The target is a GatB/YqeY domain-containing protein. Its binding site is mostly helical, with a patch of methionine and isoleucine side chains bordered by lysines and serines.

Target sequence: MEIKTLQNDMIAAMKAKDKGRKDAISALVSAVKKAAIDEGCREDIPEALVDRVILKELKTAKEQLDTCPAERTDLMEEYQLRHDVIKEYAPALMSREEVKSYITEKFAEVVATKNKGQIMKAVMAELKGKADGKVINQVVADLCK

Starting minibinder, 63 residues: GEDEWDLAARIFMALKDRLEDGTLSGDVRQWFRDNGMDIERFLEILEELDPDDAERIRRALEQ

All structures and effects on binding described here are computed, not measured in a laboratory.

In the starting design, A9, F12 and M13 of binder helix 1 cover the target's M10, I11 and M14. Helices 3 and 4 and the loop between them face target K17, K19 and K22. Each variant is made from, and compared with, the best design so far, called the template.

## Variant 1: E20D

With E20D, the binder's predicted hold on the target loosens. Binder E20, in helix 1, hydrogen-bonds to target S30, whereas the variant cannot be placed reliably. Aspartate keeps the charge but is one methylene shorter, so it may fall short of the serine.

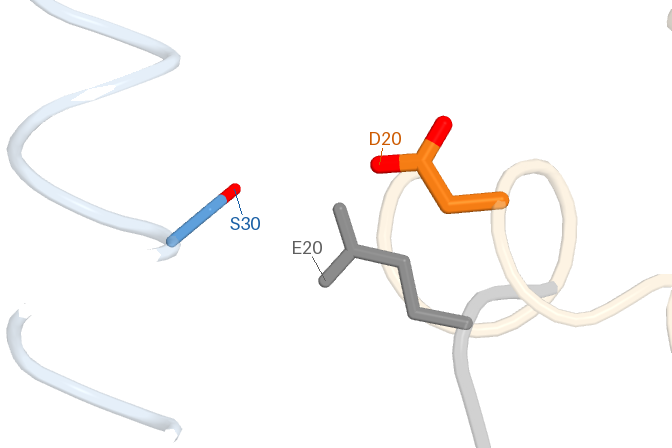
E20D near target S30, with the old side chain in gray, the new one in orange and target residues in blue. These views use one predicted model apiece and draw its polar contacts as dashes; the text goes by what most predictions agree on, which may be fewer bonds.

## Variant 2: D6Q

With D6Q, affinity is expected to decrease. Binder D6, in helix 1, rests against target K15 and forms a salt bridge with it. The variant has no dependable bound structure, but losing the charge opposite this lysine is a plausible cause.

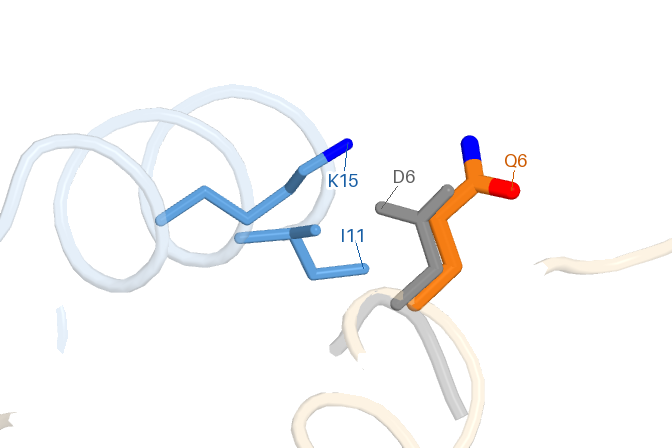
D6Q overlaid on the template's pose, beside target I11 and K15.

## Variant 3: M13R and D53E

The computed effect of M13R with D53E is unfavorable. In the template, M13 lies against target Q7, M10 and I11, while D53 in helix 4 pairs with target K22, close to the like-charged D23. Arginine may suit the largely nonpolar patch poorly, but the variant's position is uncertain and neither substitution is tested alone.

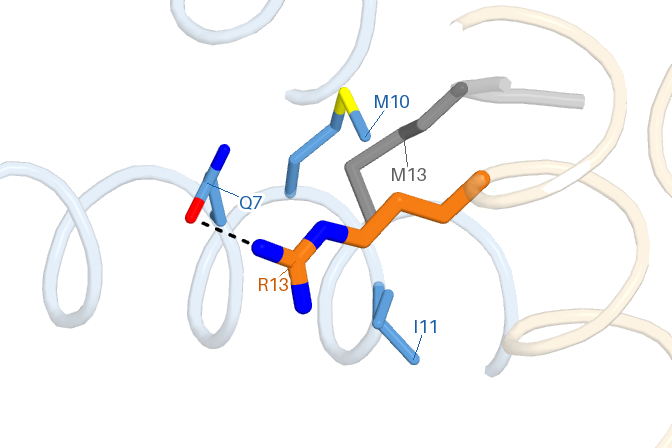
M13R with target Q7, M10 and I11.

## Variant 4: E2D and D6E

According to the structural model, E2D with D6E increases binding. Binder E6 retains the packing and salt bridge with target K15, and position 2, previously without a stable contact, now grazes that lysine. Binder L49 gains contact with target K19 and K22, while binder D50 loses its salt bridge to K19 and its packing against K22. The longer acid at position 6 may reach K15 more comfortably, though either substitution could be responsible. This variant becomes the template.

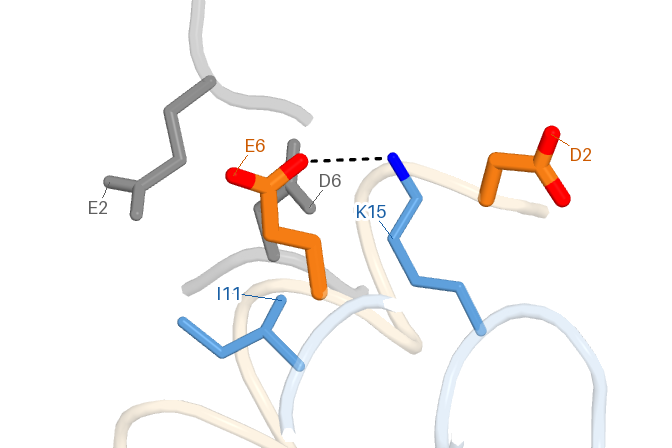
D6E and E2D with target I11 and K15.

## Variant 5: M13V

Carrying M13V, the modelled complex appears more stable than the template. Valine meets the same target residues as methionine, Q7, M10 and I11, and binder E20 now also rests against target S30. The contacts do not clearly explain the gain, although a compact side chain may cover this patch with less loss of flexibility on binding. V13 is carried forward.

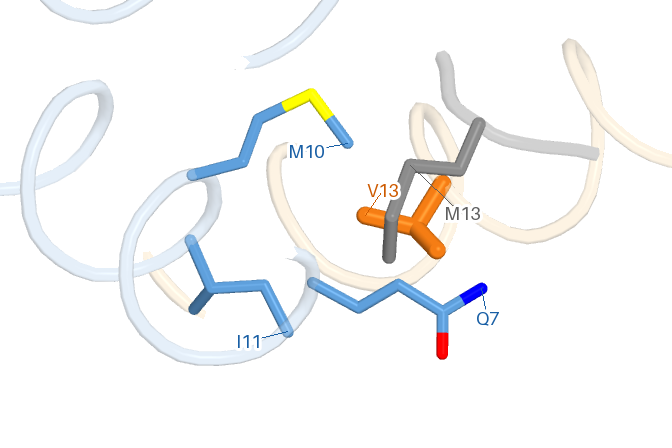
M13V with target Q7, M10 and I11.

## Variant 6: D17N and L49Q

With D17N and L49Q, the predicted hold is essentially unchanged. In helix 1, N17 replaces a salt bridge to target K33 with a hydrogen bond. In helix 3, Q49 only brushes target K17, where leucine lay against M14, K17, K19 and K22. New contacts, including a hydrogen bond from binder W5 to the backbone of target M14, may offset these losses. The template is retained.

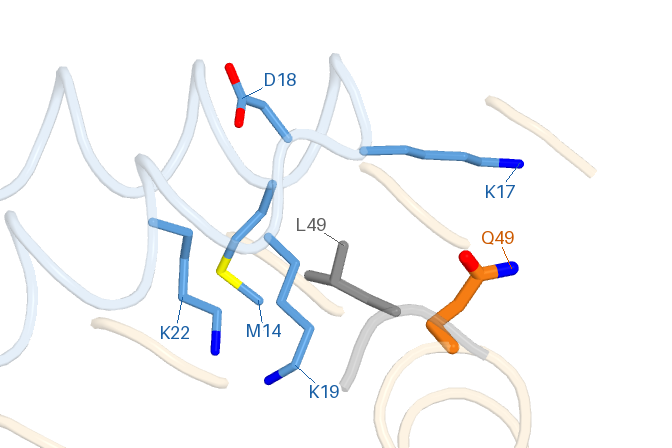
L49Q with target M14, K17, D18, K19 and K22.

## Variant 7: D21A

After D21A, affinity is expected to stay about the same. The template's D21, in helix 1, lies against target R42 and forms a salt bridge with it, while alanine hardly reaches it. This pairing apparently adds little, perhaps because water competes for both charges. The substitution is not kept.

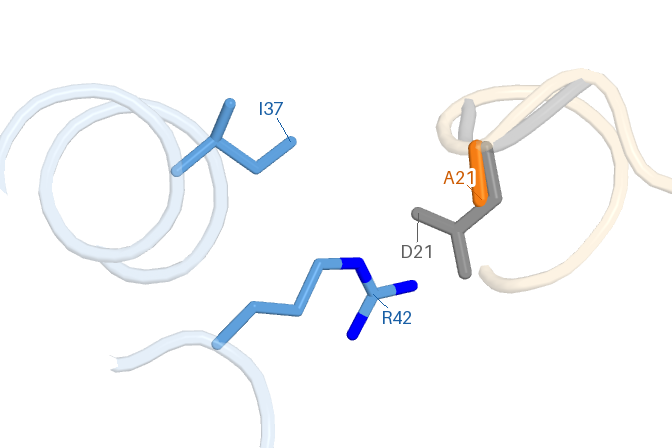
D21A with target I37 and R42.

## Variant 8: R10P and E20K

The computed effect of R10P with E20K is strongly unfavorable. In the template, R10 contacts target I11 and E20 hydrogen-bonds to target S30; the variant yields no reliable complex. Proline may disrupt helix 1, and lysine may be repelled by nearby target K33, but their effects cannot be separated.

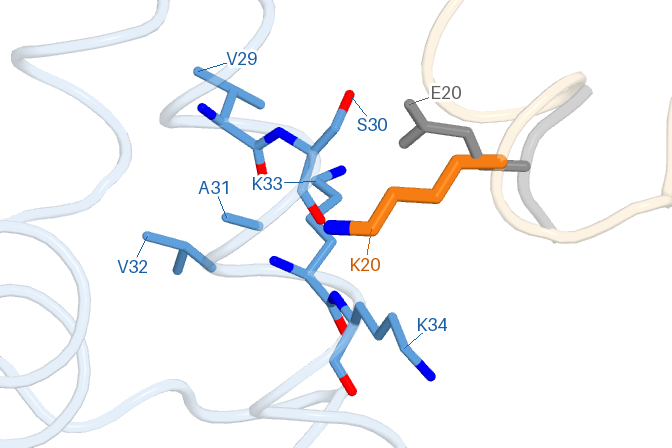
E20K overlaid on the template's pose, near target S30, K33 and K34.

## Variant 9: E6Q and D50Y

In the model, E6Q with D50Y decreases binding. Q6 still touches target K15 but loses the salt bridge. In the binder's loop, Y50 trades aspartate's salt bridge with target K22 for packing across M14, K19 and K22. Binder A9 and F12 also lose contact with target I11 and M10, respectively. The lost charge at position 6 echoes D6Q, although tyrosine may contribute too.

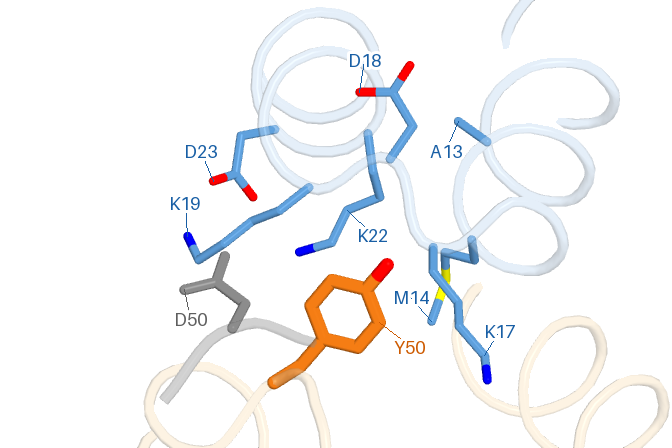
D50Y among target residues including M14, K19, K22 and D23.

## Variant 10: K16Q and L49F

Carrying K16Q and L49F, the predicted complex appears less stable than the template. In helix 1, Q16 keeps lysine's hydrogen bond to target S26 and also bonds to its backbone. F49 retains leucine's partners and reaches target D18 as well. These added contacts do not explain the decline.

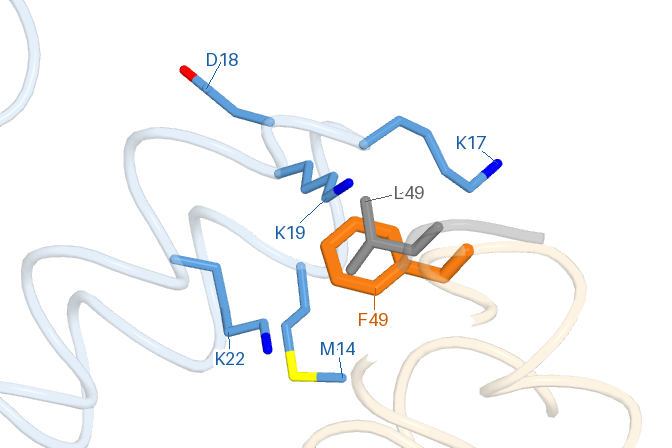
L49F with target M14, K17, D18, K19 and K22.

## Variant 11: E6V and L49Y

With E6V and L49Y, the predicted hold loosens sharply, and no binding arrangement is well defined. Valine cannot reproduce the salt bridge from binder E6 to target K15, and tyrosine may be too bulky for leucine's place against target M14 and the adjacent lysines. Either or both could account for the drop.

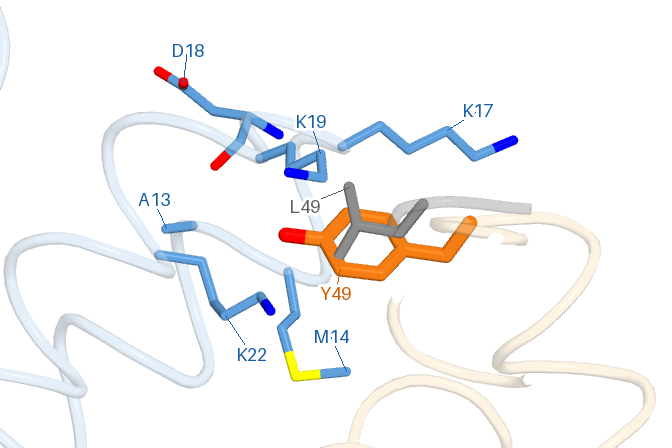
L49Y among target residues including M14, K17, K19 and K22.

## Variant 12: D50S and D53N

With D50S and D53N, affinity is expected to fall steeply. Both aspartates form salt bridges with target K22 in the template, despite lying near target D23. The variant's placement is unresolved, but neutralizing both may leave K22 without a charged partner while offering little packing in return.

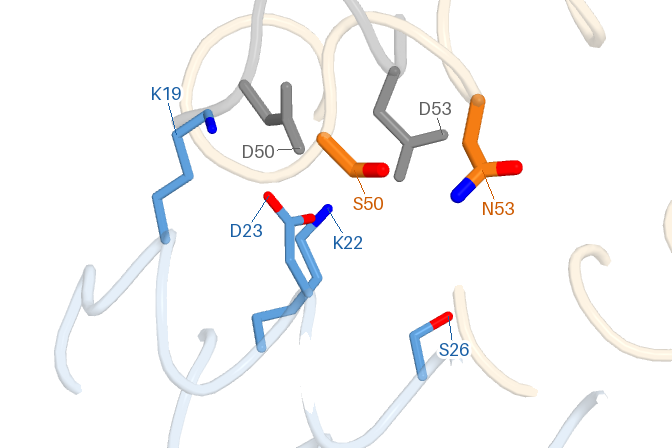
D50S and D53N overlaid on the template's pose, with target K19, K22, D23 and S26.

## Variant 13: W5R and F12V

The computed effect of W5R with F12V is roughly neutral. In helix 1, R5 replaces tryptophan's packing against target K17 with a nearby like charge. V12 keeps phenylalanine's contact with target M14 but loses M10 and K22. New salt bridges from binder D50 and D52 to target K19 may compensate. The template stays as it is.

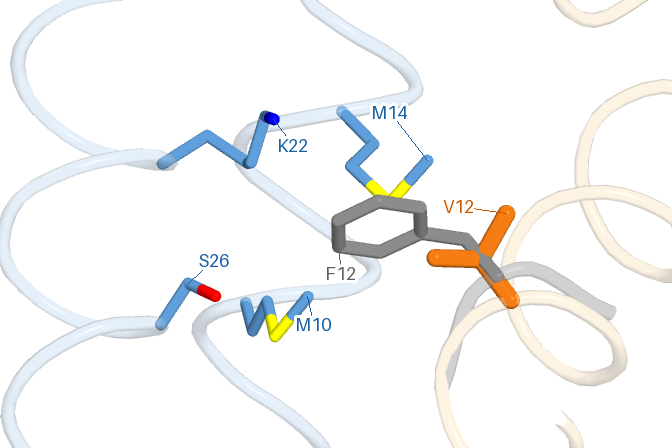
F12V with target M10, M14, K22 and S26.

## Variant 14: A8R

According to the structural model, A8R greatly decreases binding. Binder A8, in helix 1, makes only glancing contact with target M14, and the variant cannot be positioned with confidence. So slight a contact does not explain the loss; arginine may instead crowd the binder's own fold.

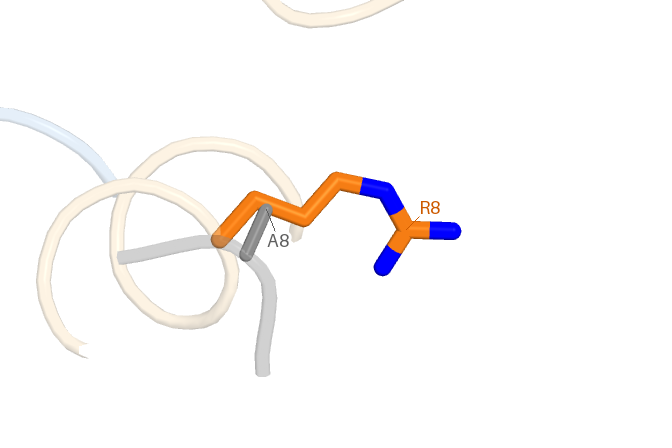
A8R overlaid on the template's pose, with no target residue close enough to be drawn.

## Variant 15: A9F and L49R

Carrying A9F and L49R, the modelled complex appears less stable than the template. F9 adds target K15 to alanine's contacts with I11 and M14. R49 hydrogen-bonds to the backbone of target M14 and K15, but gives up most of leucine's packing and brings a positive charge beside K17. Those costs may outweigh the new bonds, though the bulk of F9 could also matter.

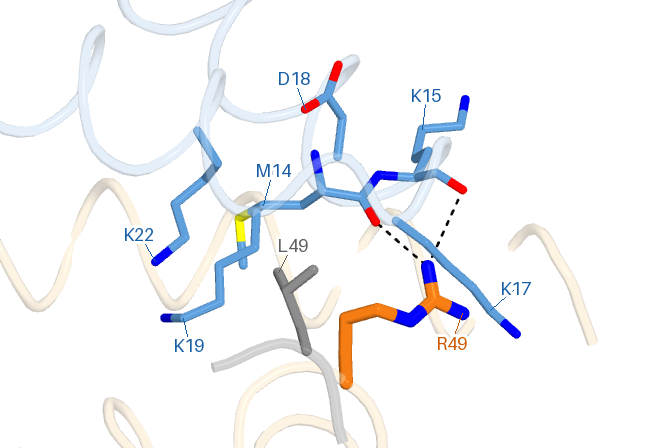
L49R with target M14, K15, K17, D18, K19 and K22.

## Variant 16: D50M

With D50M, the predicted hold tightens. Aspartate touches target K19 and pairs with K22, but sits near the acidic D23. Methionine spreads across target M14, K17, K19 and K22, while binder L49 loses contact with M14 and binder D2 gains a salt bridge to target K15. Flexible nonpolar packing against methionine and the lysines' carbon chains, together with relief of repulsion, probably outweighs the lost pairing. This variant becomes the template.

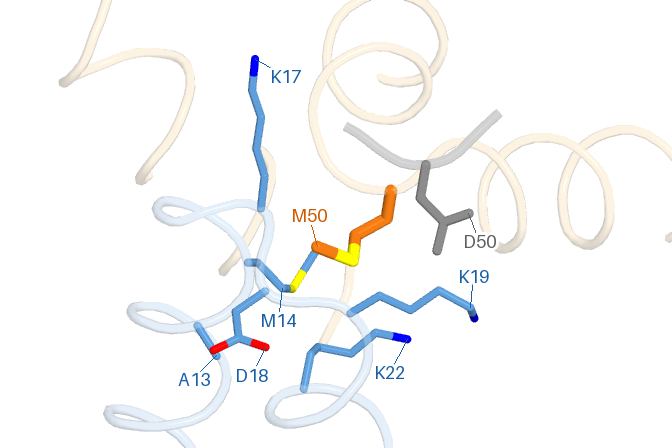
D50M with the previous binder overlaid on the new pose, near target M14, K17, K19 and K22.

## Variant 17: R10V and D53F

With R10V and D53F, affinity is expected to drop markedly, and no trustworthy pose emerges. The template's R10 contacts target I11, and its D53 pairs with target K22. As in variant 12, no acid remains at binder position 50 or 53, which suggests a shared cause, although R10V may contribute.

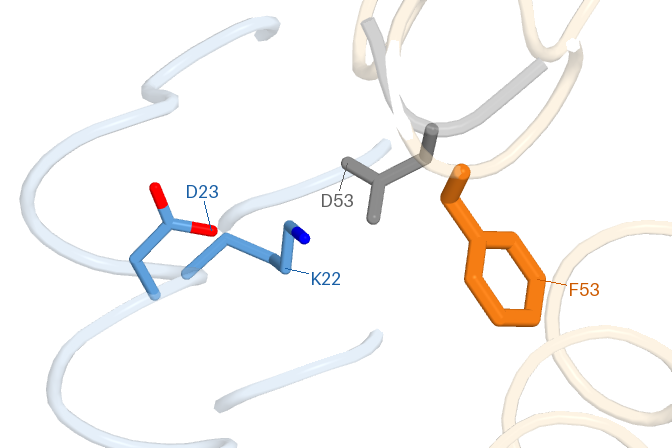
D53F overlaid on the template's pose, beside target K22 and D23.

## Variant 18: E20I and E55A

The computed effect of E20I with E55A is strongly unfavorable. I20 lies against target S30 and K33 but cannot make glutamate's hydrogen bond to S30. Position 55, in helix 4, has no persistent target contact before or after. Salt bridges from binder D2 to target K15 and from binder D21 to target R42 also disappear, suggesting that helix 1 shifts.

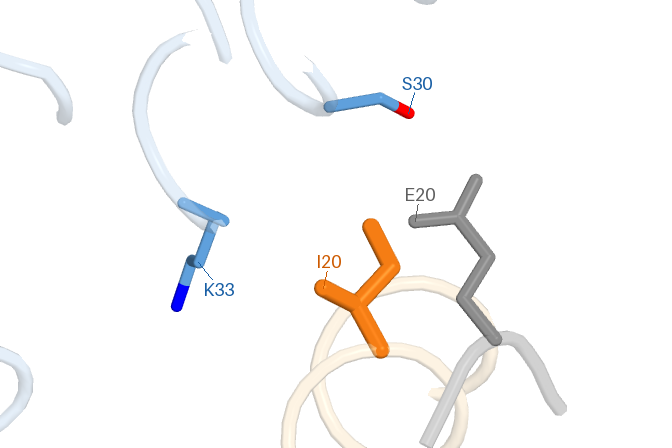
E20I with target S30 and K33.

## Variant 19: A14R and E20I

In the model, A14R with E20I greatly decreases binding. Neither alanine nor arginine at binder position 14, in helix 1, steadily engages the target. I20 again exchanges the hydrogen bond for packing against target S30 and K33, and binder D2 again loses its salt bridge. The repeated result points to E20I, although it is never tested alone.

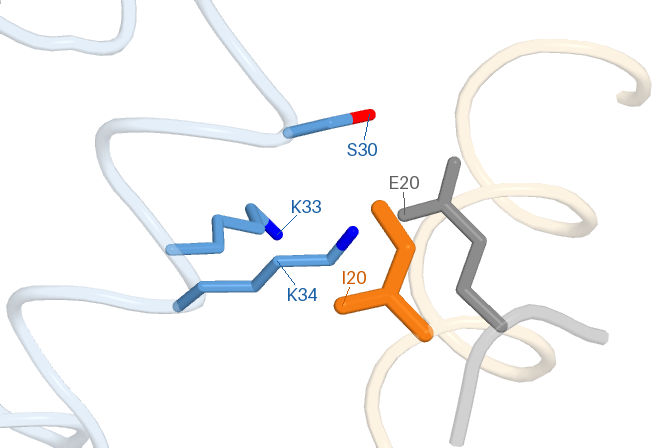
E20I with target S30, K33 and K34.

## The final design and the target's preferences

The best design is variant 16, which carries E2D, D6E, M13V and D50M. It is predicted to bind far better than the starting design, and its interface is modelled with confidence.

Final sequence: GDDEWELAARIFVALKDRLEDGTLSGDVRQWFRDNGMDIERFLEILEELMPDDAERIRRALEQ

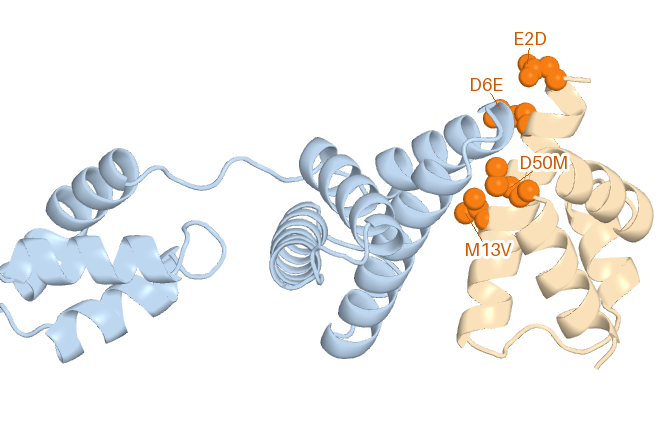
The final complex, with the target in pale blue, the binder in pale orange and side chains that differ from the start as orange spheres.

The predictions favor a nonpolar center bordered by acidic and hydrogen-bonding side chains. Binder A9, F12 and V13 cover target M10, I11 and M14, with compact valine preferred to methionine at position 13. At loop position 50, methionine is preferred to aspartate against target M14 and the neighboring lysines. Around this center, the favored designs keep an acid at position 6 for target K15, glutamate at position 20 for target S30, and aspartate at position 53 for target K22. The salt bridge at binder position 21 appears dispensable, and the paired substitutions at positions 5 and 12 and at 17 and 49 are tolerated.

The predictions argue against neutralizing binder position 6, shortening E20 or placing arginine at position 8. Less directly, because the substitutions come in pairs, they disfavor isoleucine or lysine at 20, proline within helix 1, arginine at 13, aromatic residues or arginine at 49, and leaving target K22 without an acidic partner.